Target, a Campylobacter response regulator receiver domain-containing protein: MTARTSLWGGCMKKINVLIIDDDPVSLKLFELILERNPNVSRILKATNGLDGLSILEKRFDTNLIILDLNMPIMNGIEFLINIQTIKYLSTIPIIATSTDDTLKTAALEQGAYDFLLKPVHIKDVDEKVSDILNLIF

Starting antibody Fv: VH: EVQLVESGGGLVQPGGSLKLSCAASGFTFSDYPMNWVRQAPGKGLEWVARIRNKDFDYDTYYADSVKDRFTISRDDSKNTAYLQMNNLKTEDTAVYYCARREGPDSPFIAYWGQGTLVTVSS VL: QTVVTQEPSLTVSPGGTVTLTCGSSTGAVPNGFVVNWVQQKPGQAPRGLIGSASNRFSGTPARFSGSLLGGKAALTLSGVQPEDEAEYYCLLIGAKTRVFGGGTKLTVL

Predicted starting complex, target first:
Amino acid sequence: MTARTSLWGGCMKKINVLIIDDDPVSLKLFELILERNPNVSRILKATNGLDGLSILEKRFDTNLIILDLNMPIMNGIEFLINIQTIKYLSTIPIIATSTDDTLKTAALEQGAYDFLLKPVHIKDVDEKVSDILNLIF
Amino acid sequence: EVQLVESGGGLVQPGGSLKLSCAASGFTFSDYPMNWVRQAPGKGLEWVARIRNKDFDYDTYYADSVKDRFTISRDDSKNTAYLQMNNLKTEDTAVYYCARREGPDSPFIAYWGQGTLVTVSS
Amino acid sequence: QTVVTQEPSLTVSPGGTVTLTCGSSTGAVPNGFVVNWVQQKPGQAPRGLIGSASNRFSGTPARFSGSLLGGKAALTLSGVQPEDEAEYYCLLIGAKTRVFGGGTKLTVL
Repeated sequence: MTARTSLWGGCMKKINVLIIDDDPVSLKLFELILERNPNVSRILKATNGLDGLSILEKRFDTNLIILDLNMPIMNGIEFLINIQTIKYLSTIPIIATSTDDTLKTAALEQGAYDFLLKPVHIKDVDEKVSDILNLIF
Repeated sequence: EVQLVESGGGLVQPGGSLKLSCAASGFTFSDYPMNWVRQAPGKGLEWVARIRNKDFDYDTYYADSVKDRFTISRDDSKNTAYLQMNNLKTEDTAVYYCARREGPDSPFIAYWGQGTLVTVSS
Repeated sequence: QTVVTQEPSLTVSPGGTVTLTCGSSTGAVPNGFVVNWVQQKPGQAPRGLIGSASNRFSGTPARFSGSLLGGKAALTLSGVQPEDEAEYYCLLIGAKTRVFGGGTKLTVL
């Protein structure tokens, strides 16, 4: 299905993704799903919101953040609040994730672009990546 | 300096057709999607259509109010976007703006032309 | 279909502070959208001011700031000047569609 864009030499736009999640199982799952997506170029990982912010301050080309809401040090809601005040980072779309769908409204009110309920499936993540491509490009 | 100059507006009867042009300069036109936005006299802004750049096969998107009547297109060799308007209705009367987003990887609309007036009346 | 709601009009004195809001019929404003603030002065073409909460575009004065407020987008003007008299549109930008609010007419008296 994706061979058409490769065969015609068309430029396939790719995004750089930061995953912020303290659970190594979740990090690996998102990494595996995103690695197979032809529209994903770089995947970086952080285990808390403060490390996530540190990475973003060094990597100005991040296009999407996948953010777990339950983390130590700086949890996902605290991350959402902090990033909104940082000029060049506040424009990066953030997909919040949790095993607890009651957190969706709070995440969206604090600036999350969208929400994914865990456990995630390949199709759901691929659809969100496609939405981000349509948004940015 | 980014410049967008719309042309082709005028008076047309209901059921008629008109083609608008947006001449772009001061940036690499082929790197940007382009938008048309309209404003009826005394009214607010209404998004009309978007065309993506070559990297996305020039995909197009339309507001429901104009779908199947309007066609957005572009010619990158001429740095020009177009809006073909068919089966025009009196409610299509508006100033039509073309608009460019802030940067090539930014979703936000920042730069606008001066607009061209389309009047649809009997 | 998403409906974007803004105050129809607001009045502020020169030097004052005013906050314009932008709400969505589909829930919290960022839900599937990013926010763009657009200014249109009387008799002029529109121009973009801000993307998302805090990204002021080149040429946007520092007295303009964006934020989120209880699931709505907000545009705050601090130290309002007479030249800020304009109509201000909230634009919600989604993957496939763009939806303008009705606009807020700001009068500076």

The site centers on the target's C-terminal stretch, D131 to F137, and extends to R4, K13, Q84 to T91 and L108 to Y113. Binder residues always carry a heavy or light label here, and unlabeled ones are the target's. Numbering is sequential along each chain. All structures and binding outcomes are computed predictions, with no assay behind them. Each round edits the best design so far, called the parent sequence.

Round 1 tries heavy P107A and light F33T. The proline rests on L135, and the phenylalanine grazes Y113. Predicted binding under these edits is severely impaired. The pose shifts, the alanine hardly reaches L135 and the threonine has no steady partner. Lost nonpolar contact is a plausible cause.

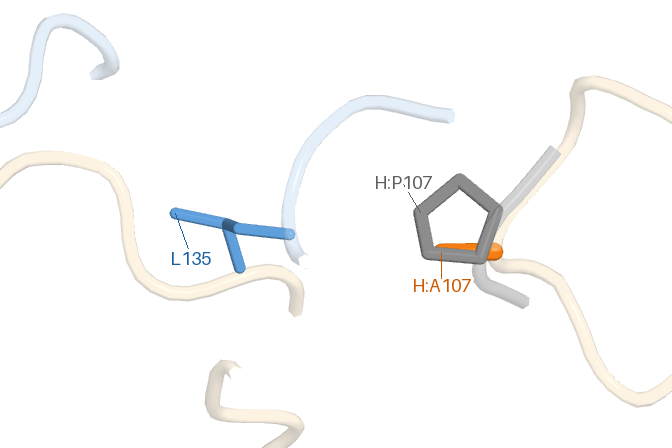
Heavy P107A near target L135, old binder laid onto the new pose, with the old side chain gray, the new one orange and target residues blue. Each close-up shows one of several predicted models, with close polar atoms joined by dashes; the text goes by what most predictions agree on, which may be fewer bonds.

Round 2 makes heavy P107R and heavy F108Q, replacing CDR-H3 residues that lie against L135 and T91. With them, the binder is expected to grip far worse. No reliable pose emerges, perhaps because long polar side chains suit this patch poorly.

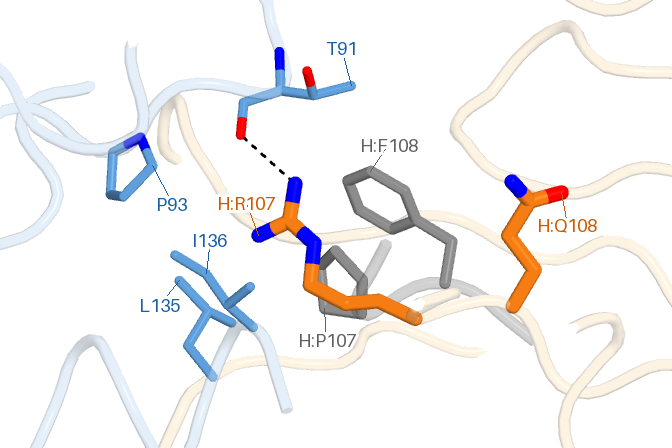
Heavy P107R and heavy F108Q with target T91, P93, L135 and I136.

Round 3 combines heavy R50W, heavy F56Y, heavy F108V and light S52L. Heavy R50 hydrogen-bonds to the N134 backbone, heavy F56 covers K13 and F137, and the other two meet T91. Here the edits sharply lower predicted binding. The complex cannot be placed with confidence, and no single edit can be blamed.

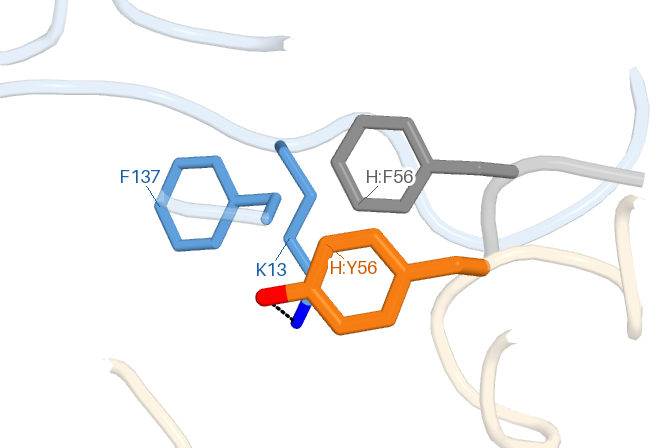
Heavy F56Y beside target K13 and F137.

Round 4 tries light F33P and light S54Q. The phenylalanine skims Y113, while the serine hydrogen-bonds to S90 and the Q84 backbone. Calculations indicate that the pair favors complex formation, so this becomes the parent sequence. In a shifted pose, the proline nestles against P93 and L135, and the glutamine lies along K87. Heavy D105 takes over the K13 salt bridge from heavy D55. The new hydrophobic packing may help, though much else moves with it.

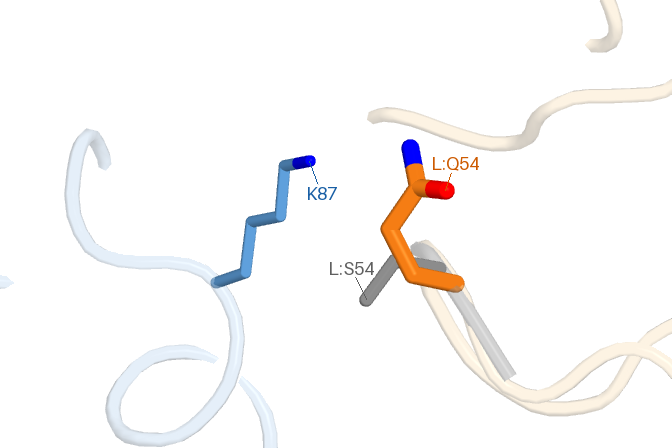
Light S54Q near target K87, old binder laid onto the new pose.

Round 5 makes heavy P107L and light V34W. The proline now just brushes L135 and I136, and the valine sits on Y113 and L135. The computed effect on binding, judged against the parent sequence, is a large reduction. There is no trustworthy pose, and two larger side chains may simply overcrowd L135.

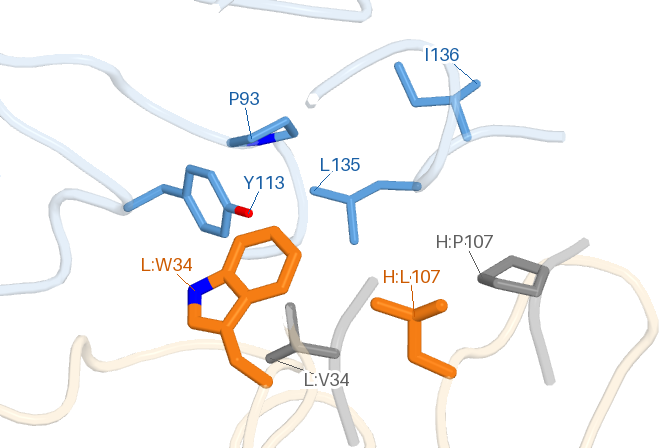
Light V34W and heavy P107L with target P93, Y113, L135 and I136.

Round 6 combines heavy D55N, heavy D57S, heavy D105A and light G32Y. In order, the aspartates graze C11 and K13, touch T5, and pair with K13 while resting on F137. The glycine shares a backbone hydrogen bond with S90. This set is predicted to weaken binding greatly. The pose moves, the tyrosine meets G111, the asparagine stays near K13 and the serine has no steady contact. The alanine keeps F137 but cannot form the salt bridge, which may be part of the cost.

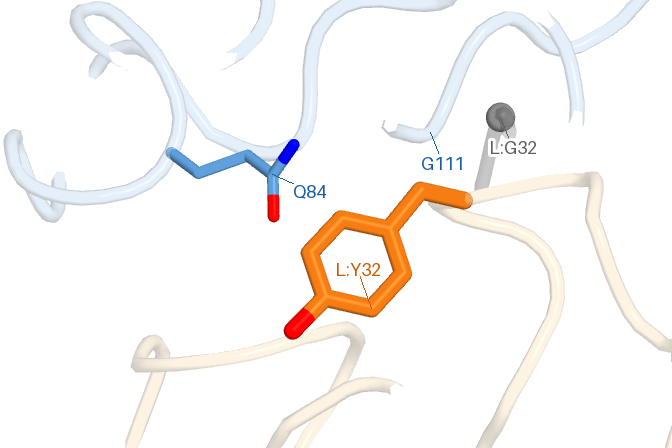
Light G32Y with target Q84 and G111, old binder laid onto the new pose.

Round 7 tries heavy R50K and light P30V. The arginine is at the edge of contact with N134 and F137, and the proline leans on Y113. Modelled binding under these edits is badly impaired. The lysine is just as marginal, while the valine leaves Y113 and only skims L108, G111 and A112. A β-branched residue may fit this CDR-L1 position poorly, though the lysine could also contribute.

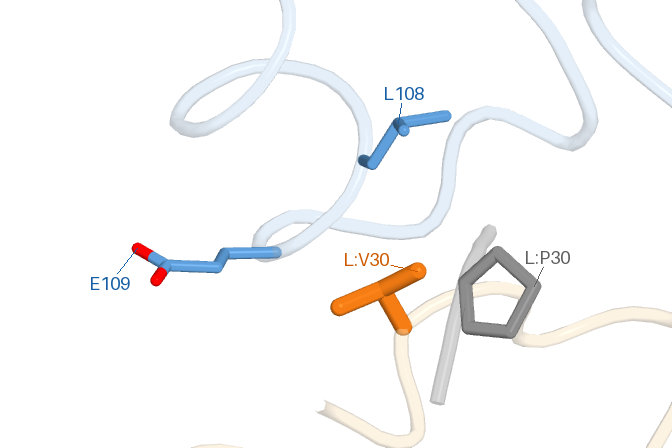
Light P30V with target L108 and E109, old binder laid onto the new pose.

Round 8 makes heavy R50L and heavy R52L in CDR-H2. The first arginine grazes N134 and F137, and the second lies against N134 and hydrogen-bonds to it. With two leucines, the binder is predicted to grip far worse. No dependable pose results. Leucine side chains cannot hydrogen-bond, which probably matters beside an asparagine and the end of the target chain.

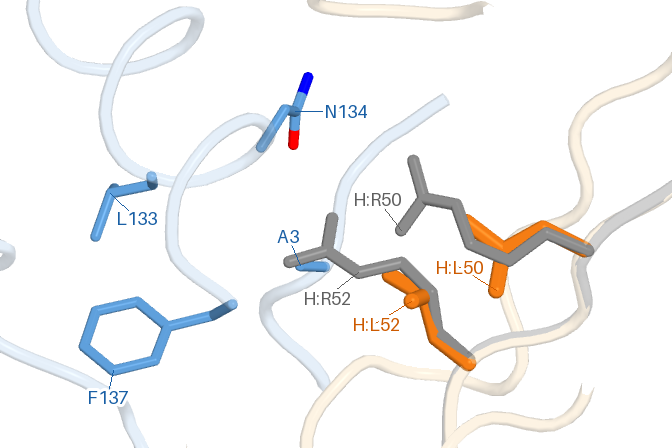
Heavy R52L and heavy R50L with target L133, N134 and F137, variant laid onto the earlier pose.

Round 9 combines heavy D59T, heavy D105K, light P33G and light G94A. Heavy D59 has no steady partner, heavy D105 engages K13 and F137, light P33 sits on P93 and L135, and light G94 brushes Y113 and L135. Here the edits steeply lower computed binding. The pose is unresolved. Repulsion between the new lysine and K13 is one candidate explanation, and losing the proline's packing is another.

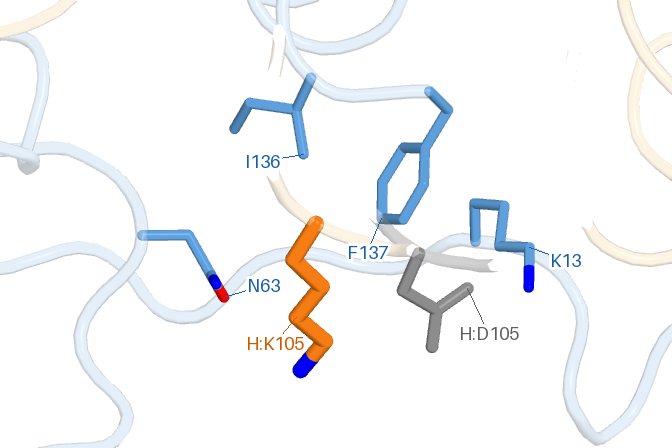
Heavy D105K with target K13, N63, I136 and F137.

Round 10 tries heavy D105E and light A95G. The aspartate pairs with K13 and touches F137, and the alanine rests on D131. Calculations indicate that these edits disfavor complex formation. The glutamate keeps F137 but loses the salt bridge, suggesting that geometry matters as well as charge. The glycine makes only faint contacts around D131.

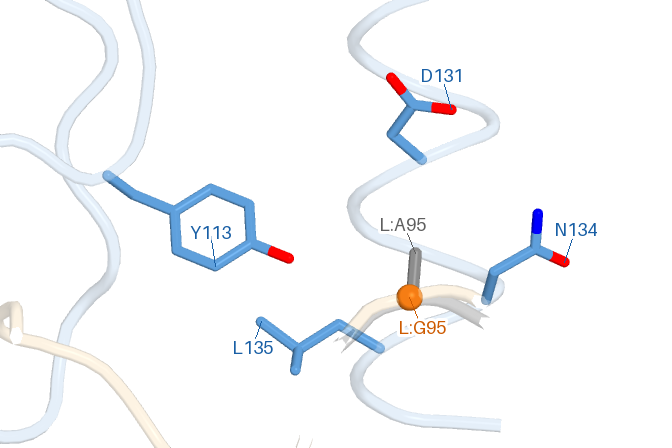
Light A95G with target Y113, D131, N134 and L135.

Round 11 makes heavy R52S, heavy K54H, heavy D59N and heavy R101M. Heavy R52 hydrogen-bonds to N134 and heavy R101 to the F137 backbone, while the other two lack steady contacts. The predicted effect on binding is about neutral, and the parent sequence stays. Both arginines' contacts vanish, the histidine grazes R4 and W8, and light P33 picks up I136. The contacts do not explain why the losses cost so little.

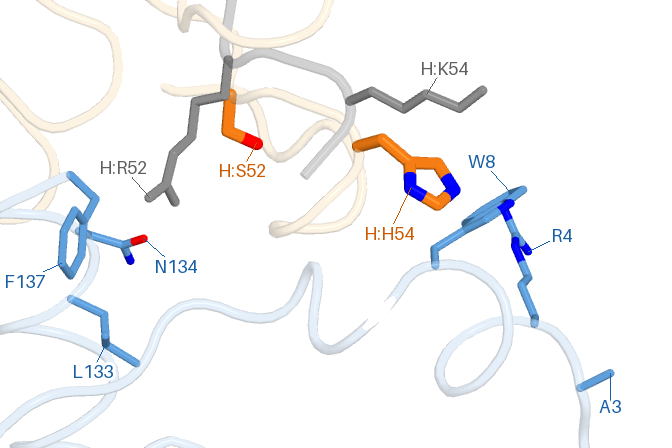
Heavy R52S and heavy K54H with target R4, W8, N134 and F137.

Round 12 tries light P33I and light G94M. The proline lies on P93 and L135, and the glycine just reaches Y113 and L135. These edits are expected to weaken binding greatly. No convincing pose is found. As in round 5, extra bulk near L135 may not fit, even when it is hydrophobic.

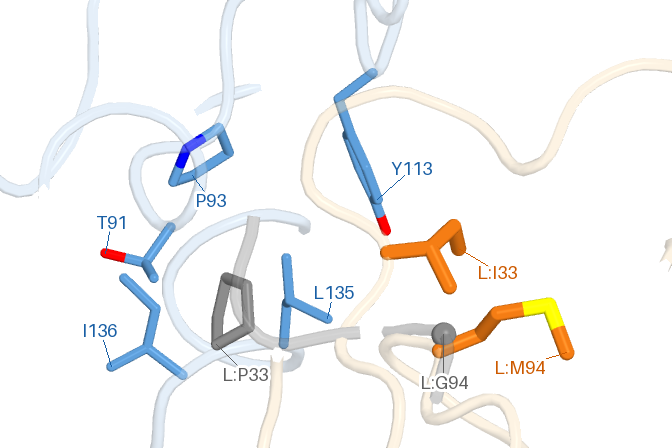
Light P33I and light G94M with target P93, Y113 and L135, variant laid onto the earlier pose.

Round 13 combines heavy R101K, light P30G, light P33F and light Q54N. The arginine touches F137 and bonds to its backbone, light P30 meets Y113, light P33 meets P93 and L135, and the glutamine lies along K87. Predicted binding under this set is improved, making it the new parent sequence. The lysine hydrogen-bonds to the I136 backbone, while the three new light residues make only glancing contact. The pose shifts so that heavy R50 regains the N134 backbone, heavy P107 regains L135 and heavy F108 regains T91, at the cost of CDR-L1 backbone bonds to S90 and G111. The gain may come from this overall reseating.

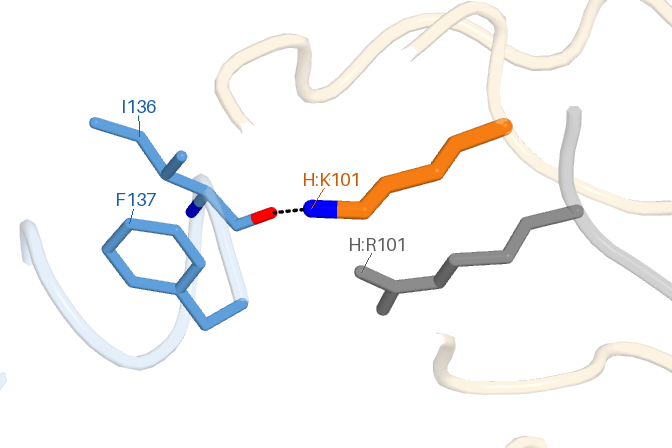
Heavy R101K beside target I136 and F137.

Round 14 makes heavy K101Y, heavy P107G, light N54S and light G94D. The lysine bonds to the I136 backbone, the proline sits on L135, the asparagine skims K87 and S90, and the glycine brushes L135. With these edits, the modelled binder grips far worse. It has no reliable pose. Removing packing from L135 while putting a charge beside it is a likely problem.

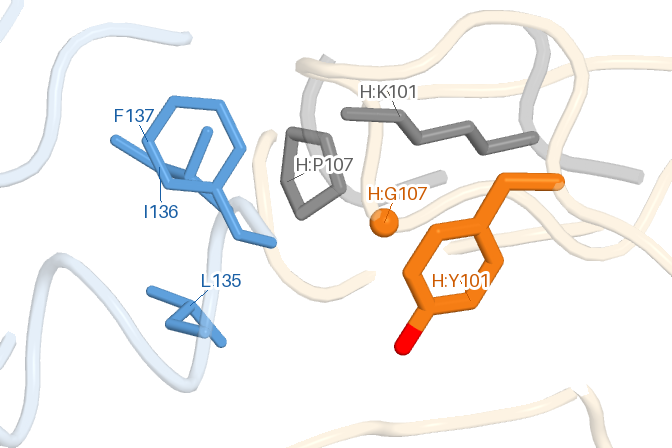
Heavy P107G and heavy K101Y with target L135, I136 and F137.

Round 15 tries heavy P33I and heavy K101L. This CDR-H1 proline grazes F137, and the lysine bonds to the I136 backbone. Here the edits lower predicted binding by a wide margin. The isoleucine presses on F137, but the leucine has no steady contact. Heavy R50 and heavy Y61 lose hydrogen bonds to N134, while heavy R52 gains bonds to N134 and F137. The new contacts apparently do not make up for the old ones.

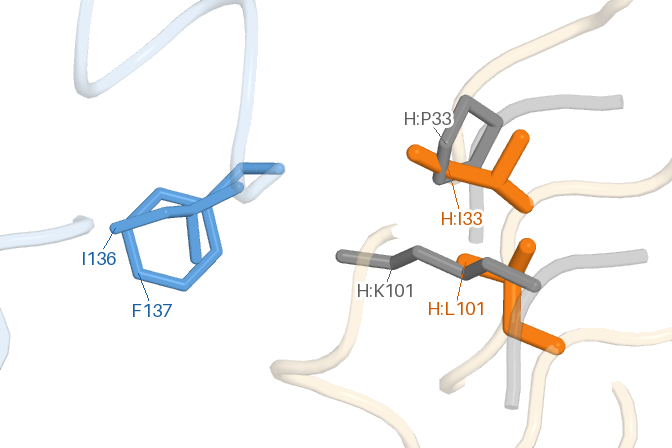
Heavy P33I and heavy K101L with target I136 and F137.

Round 16 makes heavy D57G and light S52N. The aspartate forms a salt bridge with R4, and the serine touches T91. Calculations indicate that the pair is roughly neutral toward complex formation, so it is not carried forward. The R4 contact goes, while the asparagine keeps T91 and bonds to the S90 backbone, and its CDR-L2 neighbors add bonds to Q84 and S90. Gains and losses may cancel.

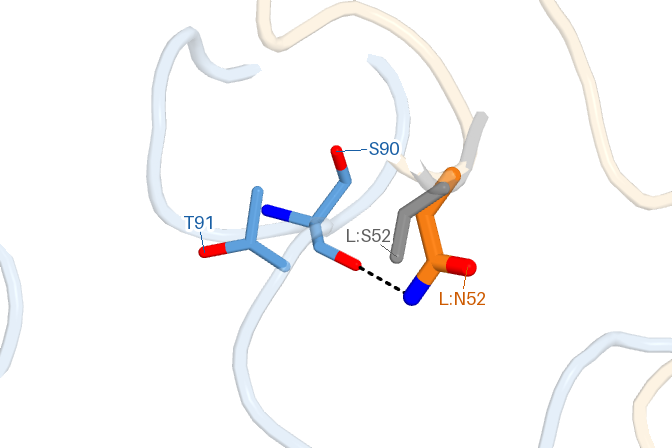
Light S52N beside target S90 and T91.

Round 17 tries heavy D55Q and light G30P. The aspartate hovers by R4, C11 and K13, and the glycine by A112 and Y113. The computed effect on binding, judged against the parent sequence, is a reduction. The glutamine settles on C11 and K13 and the proline on G111, while light A95 stops packing against N134. The contacts give no clear reason, though lost negative charge or a stiffer loop could contribute.

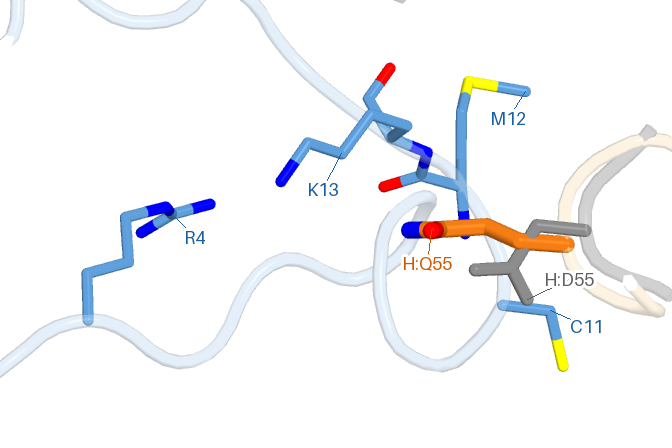
Heavy D55Q with target R4, C11, M12 and K13.

The best design overall comes from round 13: VH: EVQLVESGGGLVQPGGSLKLSCAASGFTFSDYPMNWVRQAPGKGLEWVARIRNKDFDYDTYYADSVKDRFTISRDDSKNTAYLQMNNLKTEDTAVYYCARKEGPDSPFIAYWGQGTLVTVSS VL: QTVVTQEPSLTVSPGGTVTLTCGSSTGAVGNGFVVNWVQQKPGQAPRGLIGSANNRFSGTPARFSGSLLGGKAALTLSGVQPEDEAEYYCLLIGAKTRVFGGGTKLTVL

It differs from the start by heavy R101K, light P30G and light S54N, with light F33 restored, and is predicted to bind far better, in a confidently modelled pose.

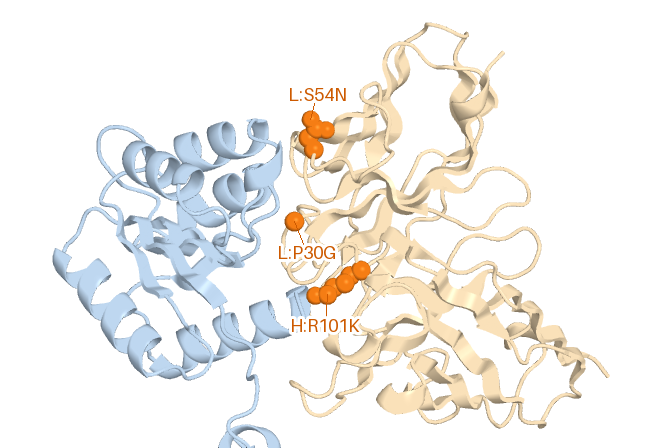
The whole final complex, target pale blue and binder pale orange, with side chains that differ from the start as orange spheres.

The predictions favor a binder that combines hydrogen bonds to the target's C-terminal stretch with compact packing around L135. Heavy R50 and heavy Y61 supply polar groups for N134, and heavy K101 a donor for the I136 backbone. Heavy P107 and light V34 give L135 modest nonpolar partners, with tiny light G94 alongside. Around this core, aromatic heavy F56 covers K13, L133 and F137, heavy F108 meets T91, small light A95 fits against D131 and N134, and light G32 bonds backbone to backbone with Y113. Heavy R52 and the heavy D57 salt bridge to R4 appear more negotiable.

The predictions disfavor added bulk or charge around L135, replacing heavy P107, hydrophobic replacements for heavy R50, and changing heavy D105 near K13. Every round changes several residues, so each of these preferences is an inference from combined edits.